# Nanobody mutations against a uracil-DNA glycosylase-like protein

The target is a uracil-DNA glycosylase-like domain-containing protein from Ktedonobacterales.

Target sequence: MRILQPKVVLLVGTMAIEAFCGKIKLEDCIGSYIDADGTLFLPLPHPSGVSRWLNDPAHKKLHQRALMLLADWRNRYNL

Starting nanobody, numbered sequentially along the chain: EVQLVESGGGLVQAGGSLRLSCAASGFTDSIRTTYWYRQAPGKEREWVAAINRHGRINYADSVKGRFTISRDNSKNTVYLQMNSLKPEDTAVYYCNVLALDSDLRLQPYWGQGTQVTVSS

Predicted starting complex, target first:
Amino acid sequence: MRILQPKVVLLVGTMAIEAFCGKIKLEDCIGSYIDADGTLFLPLPHPSGVSRWLNDPAHKKLHQRALMLLADWRNRYNL
Amino acid sequence: EVQLVESGGGLVQAGGSLRLSCAASGFTDSIRTTYWYRQAPGKEREWVAAINRHGRINYADSVKGRFTISRDNSKNTVYLQMNSLKPEDTAVYYCNVLALDSDLRLQPYWGQGTQVTVSS
């Protein structure tokens, strides 16, 4: 049985996230994902603001969780 | 099983007030954000207010200063206090939550809605 690779879409920064998810705070979506009809959407903080956002230790945990999800998907679907 | 139950709708004269409630059950601390939306006859559903798990709040411009969202964690209930009501506030009001599951997936859940009618 063959397993098809899902599409993975990165939602980078508040504008992209809100355009897709509606009004939501980064602390409520970073470190989680949305599955829409087999496409996996991963919210990420924008590179221009990442260092300020990461000053909060709780935000560092969320960011690491998002990166771990991405790494897991790369391993699982790199067929 | 998860449930969202809205209540507190009704008929009120312009300038009056109503308080809507959204009682949540079965979510076991998984709710990340609670929203109020509304849908007037013949219009698209529109966002009204949000409160996240940390108590951060946002409002649509059309309701700022008149509506207040709040939460009672002991009752797992989110409220929408609506003051200075206008006929254009007439709509079905919906509670919506985004909840995180054990696989880190955000899932939306919707209540059935409660009717608010504001007469002139």

All structures and effects on binding here are a prediction model's plausible estimates, and none has been measured.

## Mutant 1

Q: What does L to Q at position 104, in the binder's CDR3, do?

A: Computed binding goes down. L104 packs against target L69 and shares a backbone hydrogen bond with target Y33. The mutant cannot be placed reliably, perhaps because polar glutamine is a poor partner for leucine. The starting sequence remains the working design.

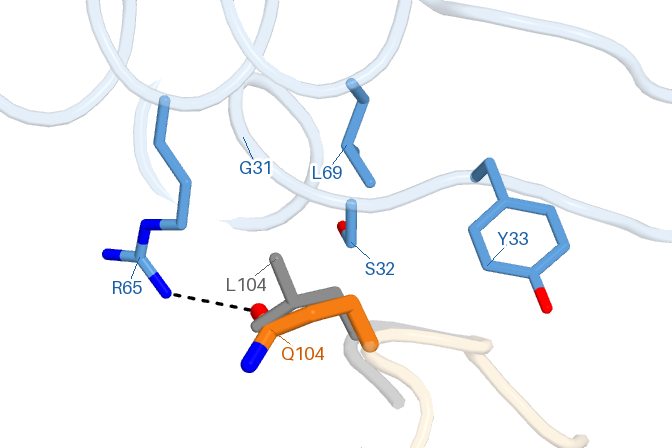
L to Q at position 104 near target Y33, R65 and L69, with the old side chain gray, the new one orange and target residues blue. Dashes in these pictures mark polar contacts in a single prediction; some don't hold up in repeat predictions, and the text doesn't count them.

## Mutant 2

Q: What follows from R to G at position 105, in CDR3?

A: The modelled interface deteriorates. Binder R105 lies against Y33 and D35 on a target strand. Glycine removes that side chain and adds flexibility, either of which could explain why the pose becomes uncertain.

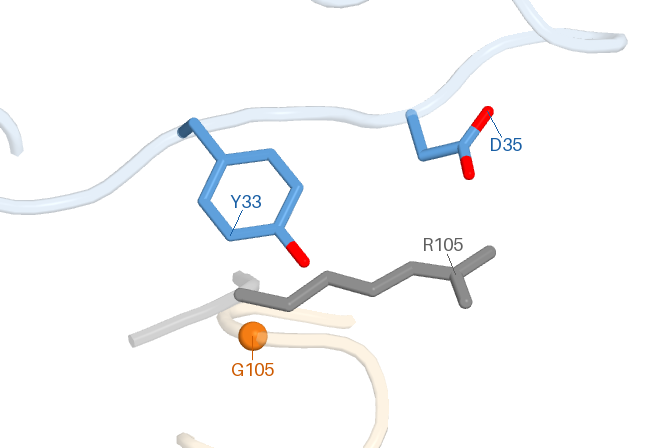
R to G at position 105, overlaid on the earlier pose beside target Y33 and D35.

## Mutant 3

Q: How do Y to F at position 35 (CDR1), R to K at position 105 and L to I at position 106 (both CDR3) fare together?

A: Computed binding drops, and no dependable pose emerges. Phenylalanine lacks the hydroxyl with which binder Y35 can hydrogen-bond to target K23's backbone. The others reshape side chains resting on target Y33 and D35 (R105) and C29 and S32 (L106). No single mutation can be blamed.

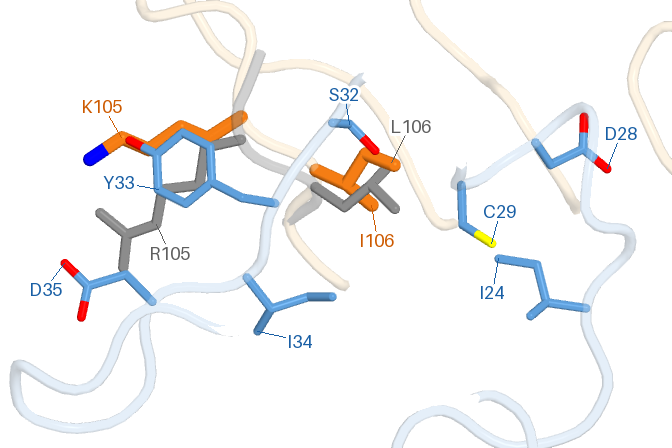
L to I at position 106 and R to K at position 105, overlaid on the earlier pose near target C29, Y33 and D35.

## Mutant 4

Q: What about L to D at position 100, in CDR3?

A: The modelled interface worsens, and the binder's placement becomes doubtful. L100 only grazes target S32 and R65, so its contacts explain little.

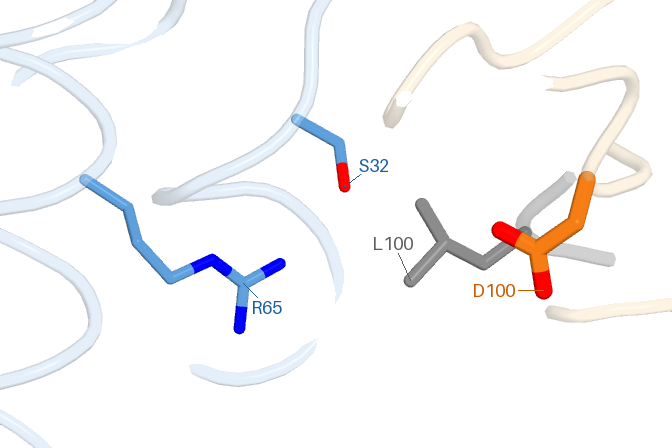
L to D at position 100 beside target S32 and R65.

## Mutant 5

Q: What happens with R to W at position 32, in CDR1?

A: Down goes computed binding. Binder R32 rests on D28, an acidic residue in a target helix. Bulky, neutral tryptophan probably suits that neighbor less well, and the model finds no convincing pose.

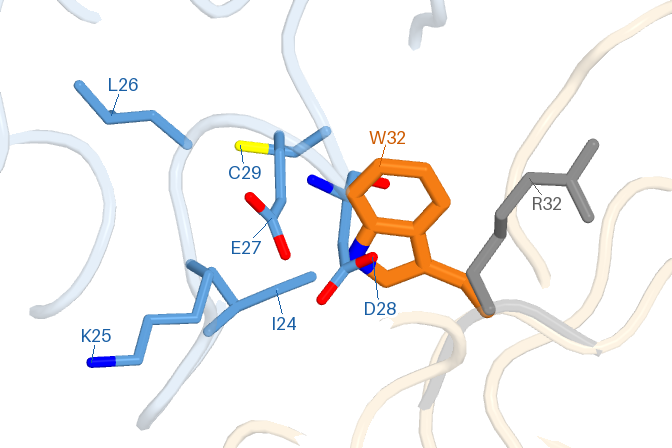
R to W at position 32, overlaid on the earlier pose near target E27, D28 and C29.

## Mutant 6

Q: And R to Y at position 32?

A: The modelled interface deteriorates, leaving the pose unresolved. Tyrosine can donate a hydrogen bond, but like tryptophan it gives up the positive charge beside target D28.

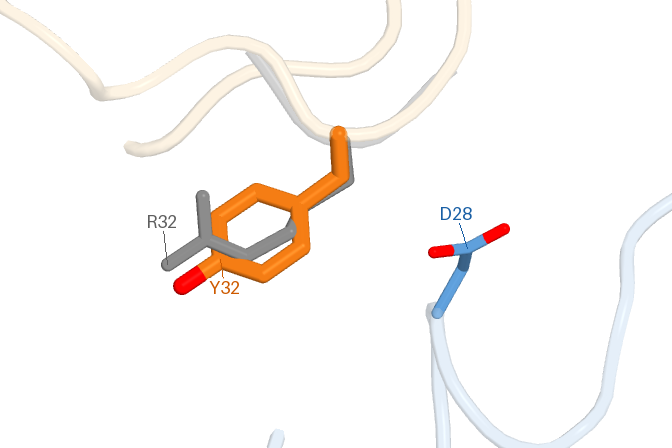
R to Y at position 32, overlaid on the earlier pose beside target D28.

## Mutant 7

Q: What comes of combining L to F at position 98, D to Y at position 103 and L to V at position 106, all in CDR3?

A: Computed binding falls. Binder L98 and D103 merely brush target I24 and Y33, respectively, while L106 packs against target C29 and S32. Added rings might crowd the interface, or valine might fall short. Without a trustworthy pose, these possibilities stay open.

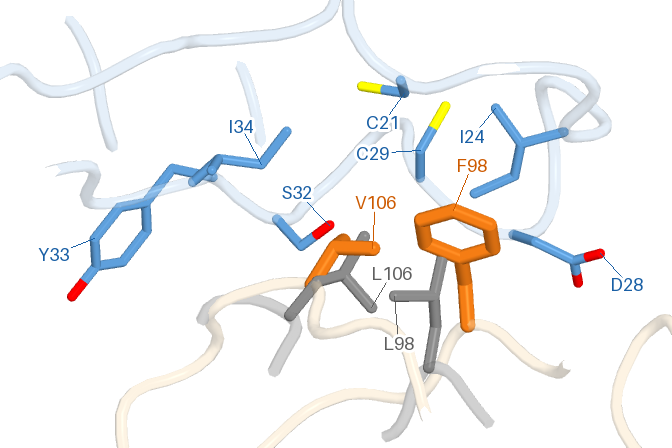
L to V at position 106 and L to F at position 98 near target I24, C29 and S32.

## Mutant 8

Q: What does L to F at position 106 do alone?

A: The modelled interface gets worse, with no settled pose. Besides packing, binder L106 pairs its backbone with target Y33. Phenylalanine is still hydrophobic, so shape is the likelier problem.

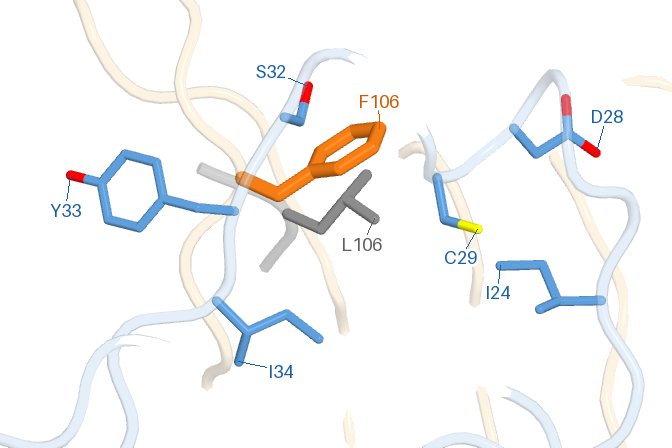
L to F at position 106 near target C29, S32 and Y33.

## Mutant 9

Q: How does R to P at position 32 fare?

A: Computed binding declines, and the placement is unreliable. Proline constrains the CDR1 backbone and removes the positive charge near target D28. That lost charge is common to all three replacements here.

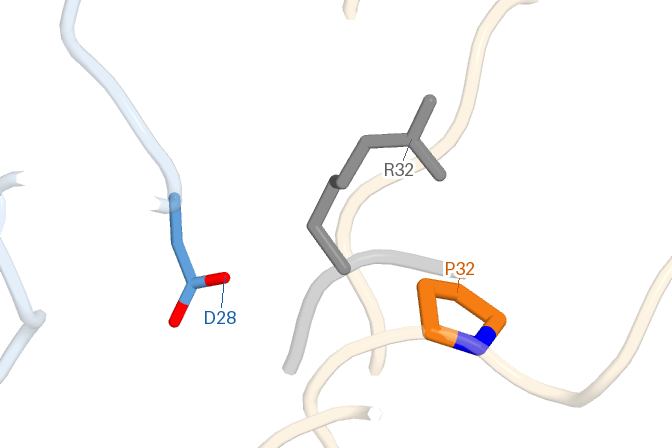
R to P at position 32, overlaid on the earlier pose beside target D28.

## Mutant 10

Q: What is the effect of R to N at position 105?

A: The modelled interface deteriorates, and the pose is uncertain. Short, neutral asparagine probably cannot cover target Y33 and D35 as arginine does. Together with the glycine result, this suggests that reach or charge matters.

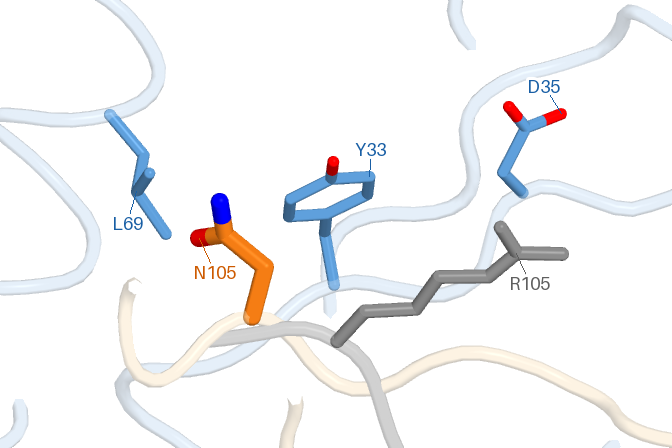
R to N at position 105 near target Y33, D35 and L69.

## Mutant 11

Q: What results from H to F at position 54 (CDR2), D to W at position 103 and R to Y at position 105?

A: Computed binding goes down, without a credible pose. Binder H54 lies against target E27, D103 skims target Y33, and R105 covers target Y33 and D35. The new rings may suit this partly acidic surface poorly, though their effects cannot be separated.

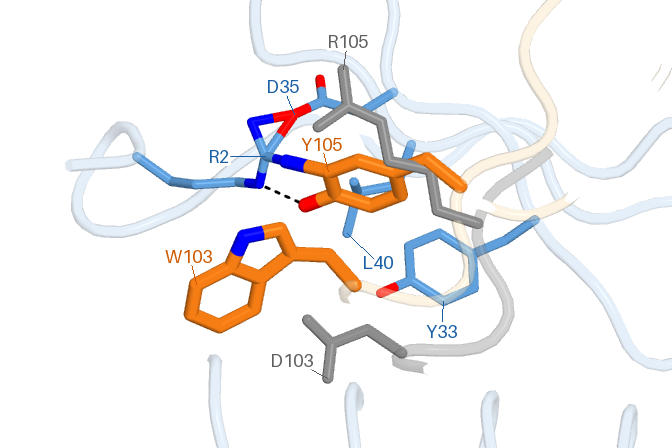
R to Y at position 105 and D to W at position 103 near target Y33 and D35.

## Mutant 12

Q: What about L to W at position 106?

A: The modelled interface suffers, and the binder finds no clear position. As with phenylalanine, the space by target C29 and S32 seems ill suited to a ring.

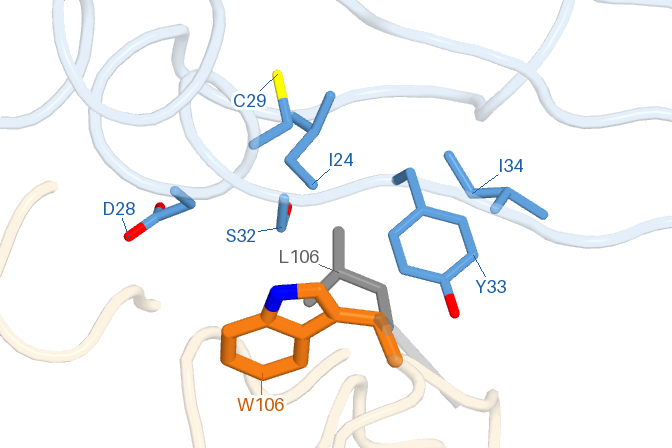
L to W at position 106, overlaid on the earlier pose near target C29, S32 and Y33.

## Mutant 13

Q: How does L to F at position 100 turn out?

A: Computed binding is lower and the pose doubtful. Binder L100's faint contact with target S32 and R65 offers no clear reason. Since aspartate also fares worse, leucine may help shape CDR3.

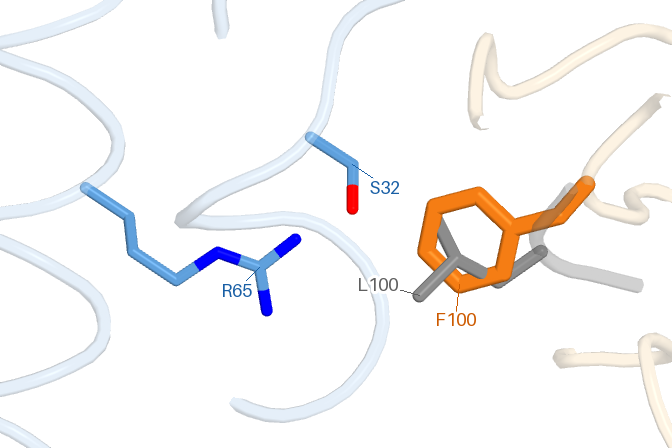
L to F at position 100 beside target S32 and R65.

## Mutant 14

Q: What does T to V at position 33, in CDR1, do?

A: The modelled interface improves. Binder T33 hydrogen-bonds to target D28, whereas the similarly sized valine packs against I24 in a target loop. This hydrophobic contact apparently outweighs losing both that bond and binder R32's packing on target D28. The mutant becomes the working design.

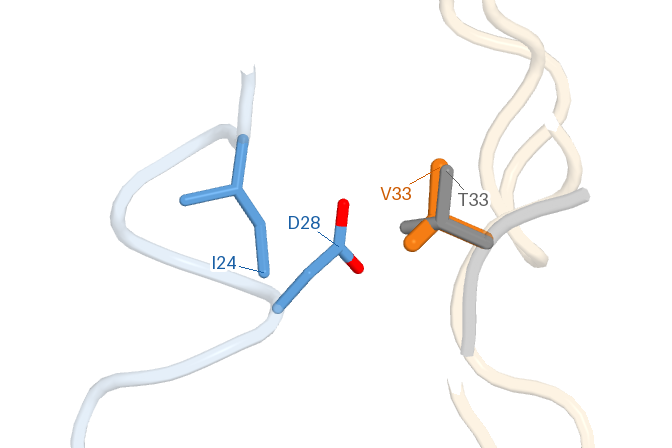
T to V at position 33 beside target I24 and D28.

## Mutant 15

Q: What follows from V to T at position 33, N to R at position 58 (CDR2) and L to K at position 104?

A: Computed binding goes down sharply, with no reliable pose. The mutations undo the valine on target I24 and put positive charges where binder N58 grazes target K25 and L104 meets target R65 and L69. Repulsion is plausible but untested in isolation. The working design keeps V33.

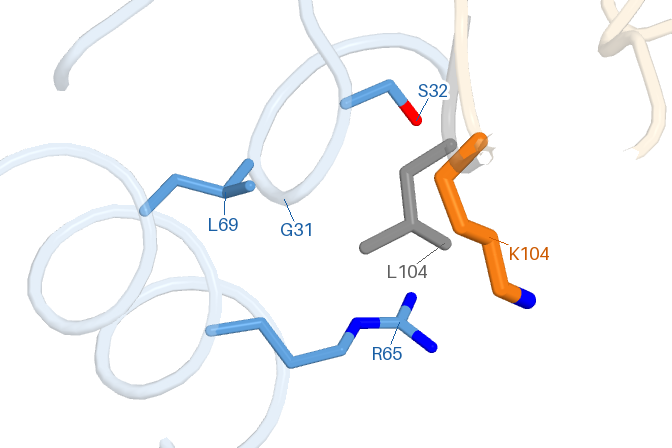
L to K at position 104 near target R65 and L69.

## Mutant 16

Q: How do L to I at position 104, R to L at position 105 and L to V at position 106 fare?

A: The modelled interface deteriorates badly, and the pose is unresolved. In the working design, R105 forms a salt bridge with target D35, which leucine cannot make. Reshaping both flanking leucines may also disturb their backbone pairing with target Y33.

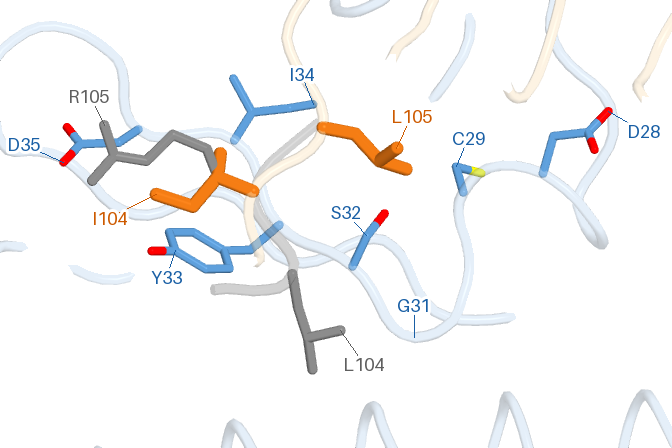
L to I at position 104 and R to L at position 105, overlaid on the earlier pose near target S32, Y33 and D35.

## Mutant 17

Q: What happens with D to L at position 101, in CDR3?

A: Computed binding goes up, although neither side chain touches the target consistently. Elsewhere, binder N58 gains packing on target K23, D103 hydrogen-bonds to target Y33, and L104 packs against that tyrosine, while R105 stops packing on target D35. The effect is presumably indirect, perhaps through loop shape. L101 joins the working design.

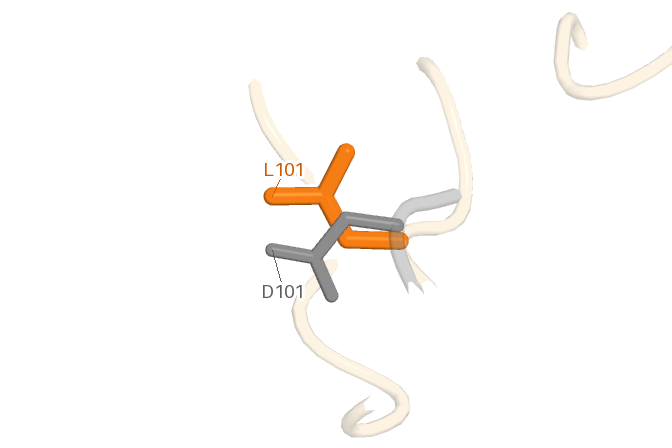
D to L at position 101, with no target residue close enough to be drawn.

## Mutant 18

Q: What comes of Y to E at position 35, N to P at position 52 (CDR2) and L to V at position 106?

A: Computed binding plunges, and no firm placement remains. Binder Y35 contacts target K23, N52 hydrogen-bonds to target E27 and D28, and L106 packs on target C29. Losing a ring, a hydrogen-bond donor and some reach could each contribute. The working design is unchanged.

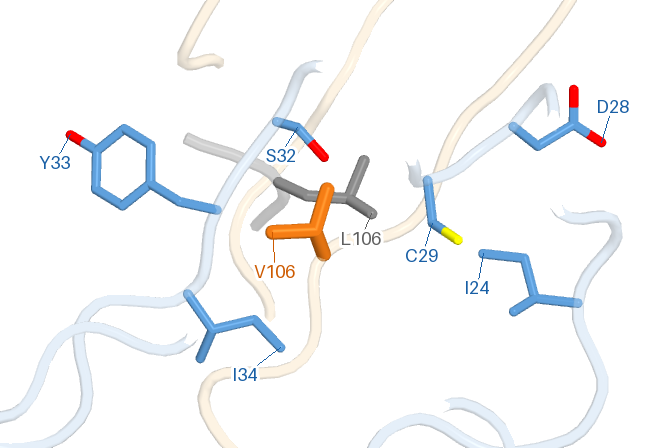
L to V at position 106 near target C29, S32 and Y33.

## Mutant 19

Q: What results from N to D at position 52, R to S at position 56 (both CDR2) and A to L at position 99 (CDR3)?

A: The modelled interface improves. Binder D52 trades hydrogen bonds to target E27 and D28 for a salt bridge with target K25, despite sitting near like-charged D28. S56 hydrogen-bonds to that lysine, replacing arginine's salt bridge with target E27. Position 99 has no consistent contact before or after.

Binder R32 regains packing on target D28, and Y35 adds contacts with target C21 and G22. Binder V33 loses a contact with target D28, and D103 its bond to target Y33. Better pairing with K25 may explain the gain, but no mutation is tested alone. All three are kept.

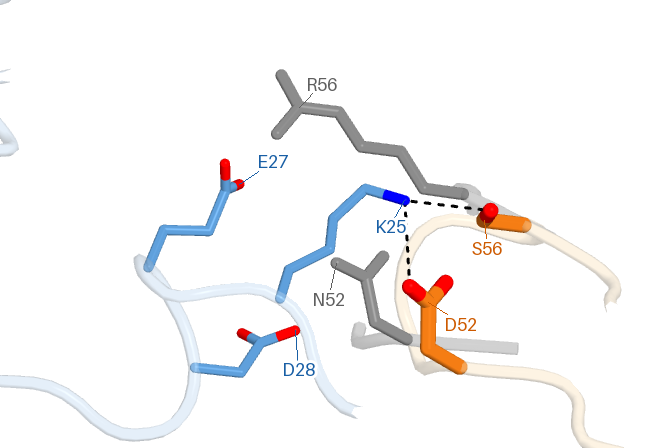
N to D at position 52 and R to S at position 56 near target K25, E27 and D28.

## The resulting design

Mutant 19 is the best overall, with a confidently modelled interface and computed binding far above the start. It carries V33, D52, S56, L99 and L101.

Final sequence: EVQLVESGGGLVQAGGSLRLSCAASGFTDSIRVTYWYRQAPGKEREWVAAIDRHGSINYADSVKGRFTISRDNSKNTVYLQMNSLKPEDTAVYYCNVLLLLSDLRLQPYWGQGTQVTVSS

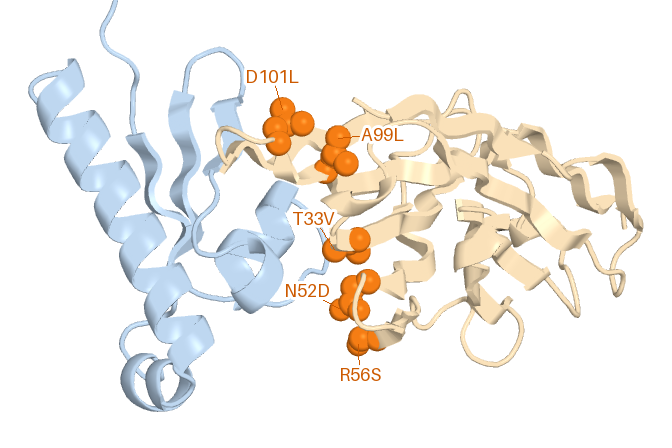
The final complex, with the target pale blue, the binder pale orange and side chains that differ from the start as orange spheres.

## What this target wants

In CDR3, the predictions favor leucines at 104 and 106, both pairing their backbones with target Y33. L104 packs on target Y33, R65 and L69, and L106 on target C29. Between them, arginine is favored at 105, against target Y33. Leucine is also preferred at 100 and 101, despite little direct contact.

Elsewhere, they favor small, hydrophobic V33 on target I24, and aromatic Y35 and framework W47 on target K23, with Y35 also hydrogen-bonding to the target's backbone. Binder R32 and R53 form salt bridges with target D28, and H54 hydrogen-bonds to target E27 and D28. Acidic D52 and small, polar S56 engage target K25, though they are supported only as a set with L99.

The predictions argue against rings at 106, glutamine at 104, glycine or asparagine at 105, aspartate or phenylalanine at 100, and aromatics or proline at 32.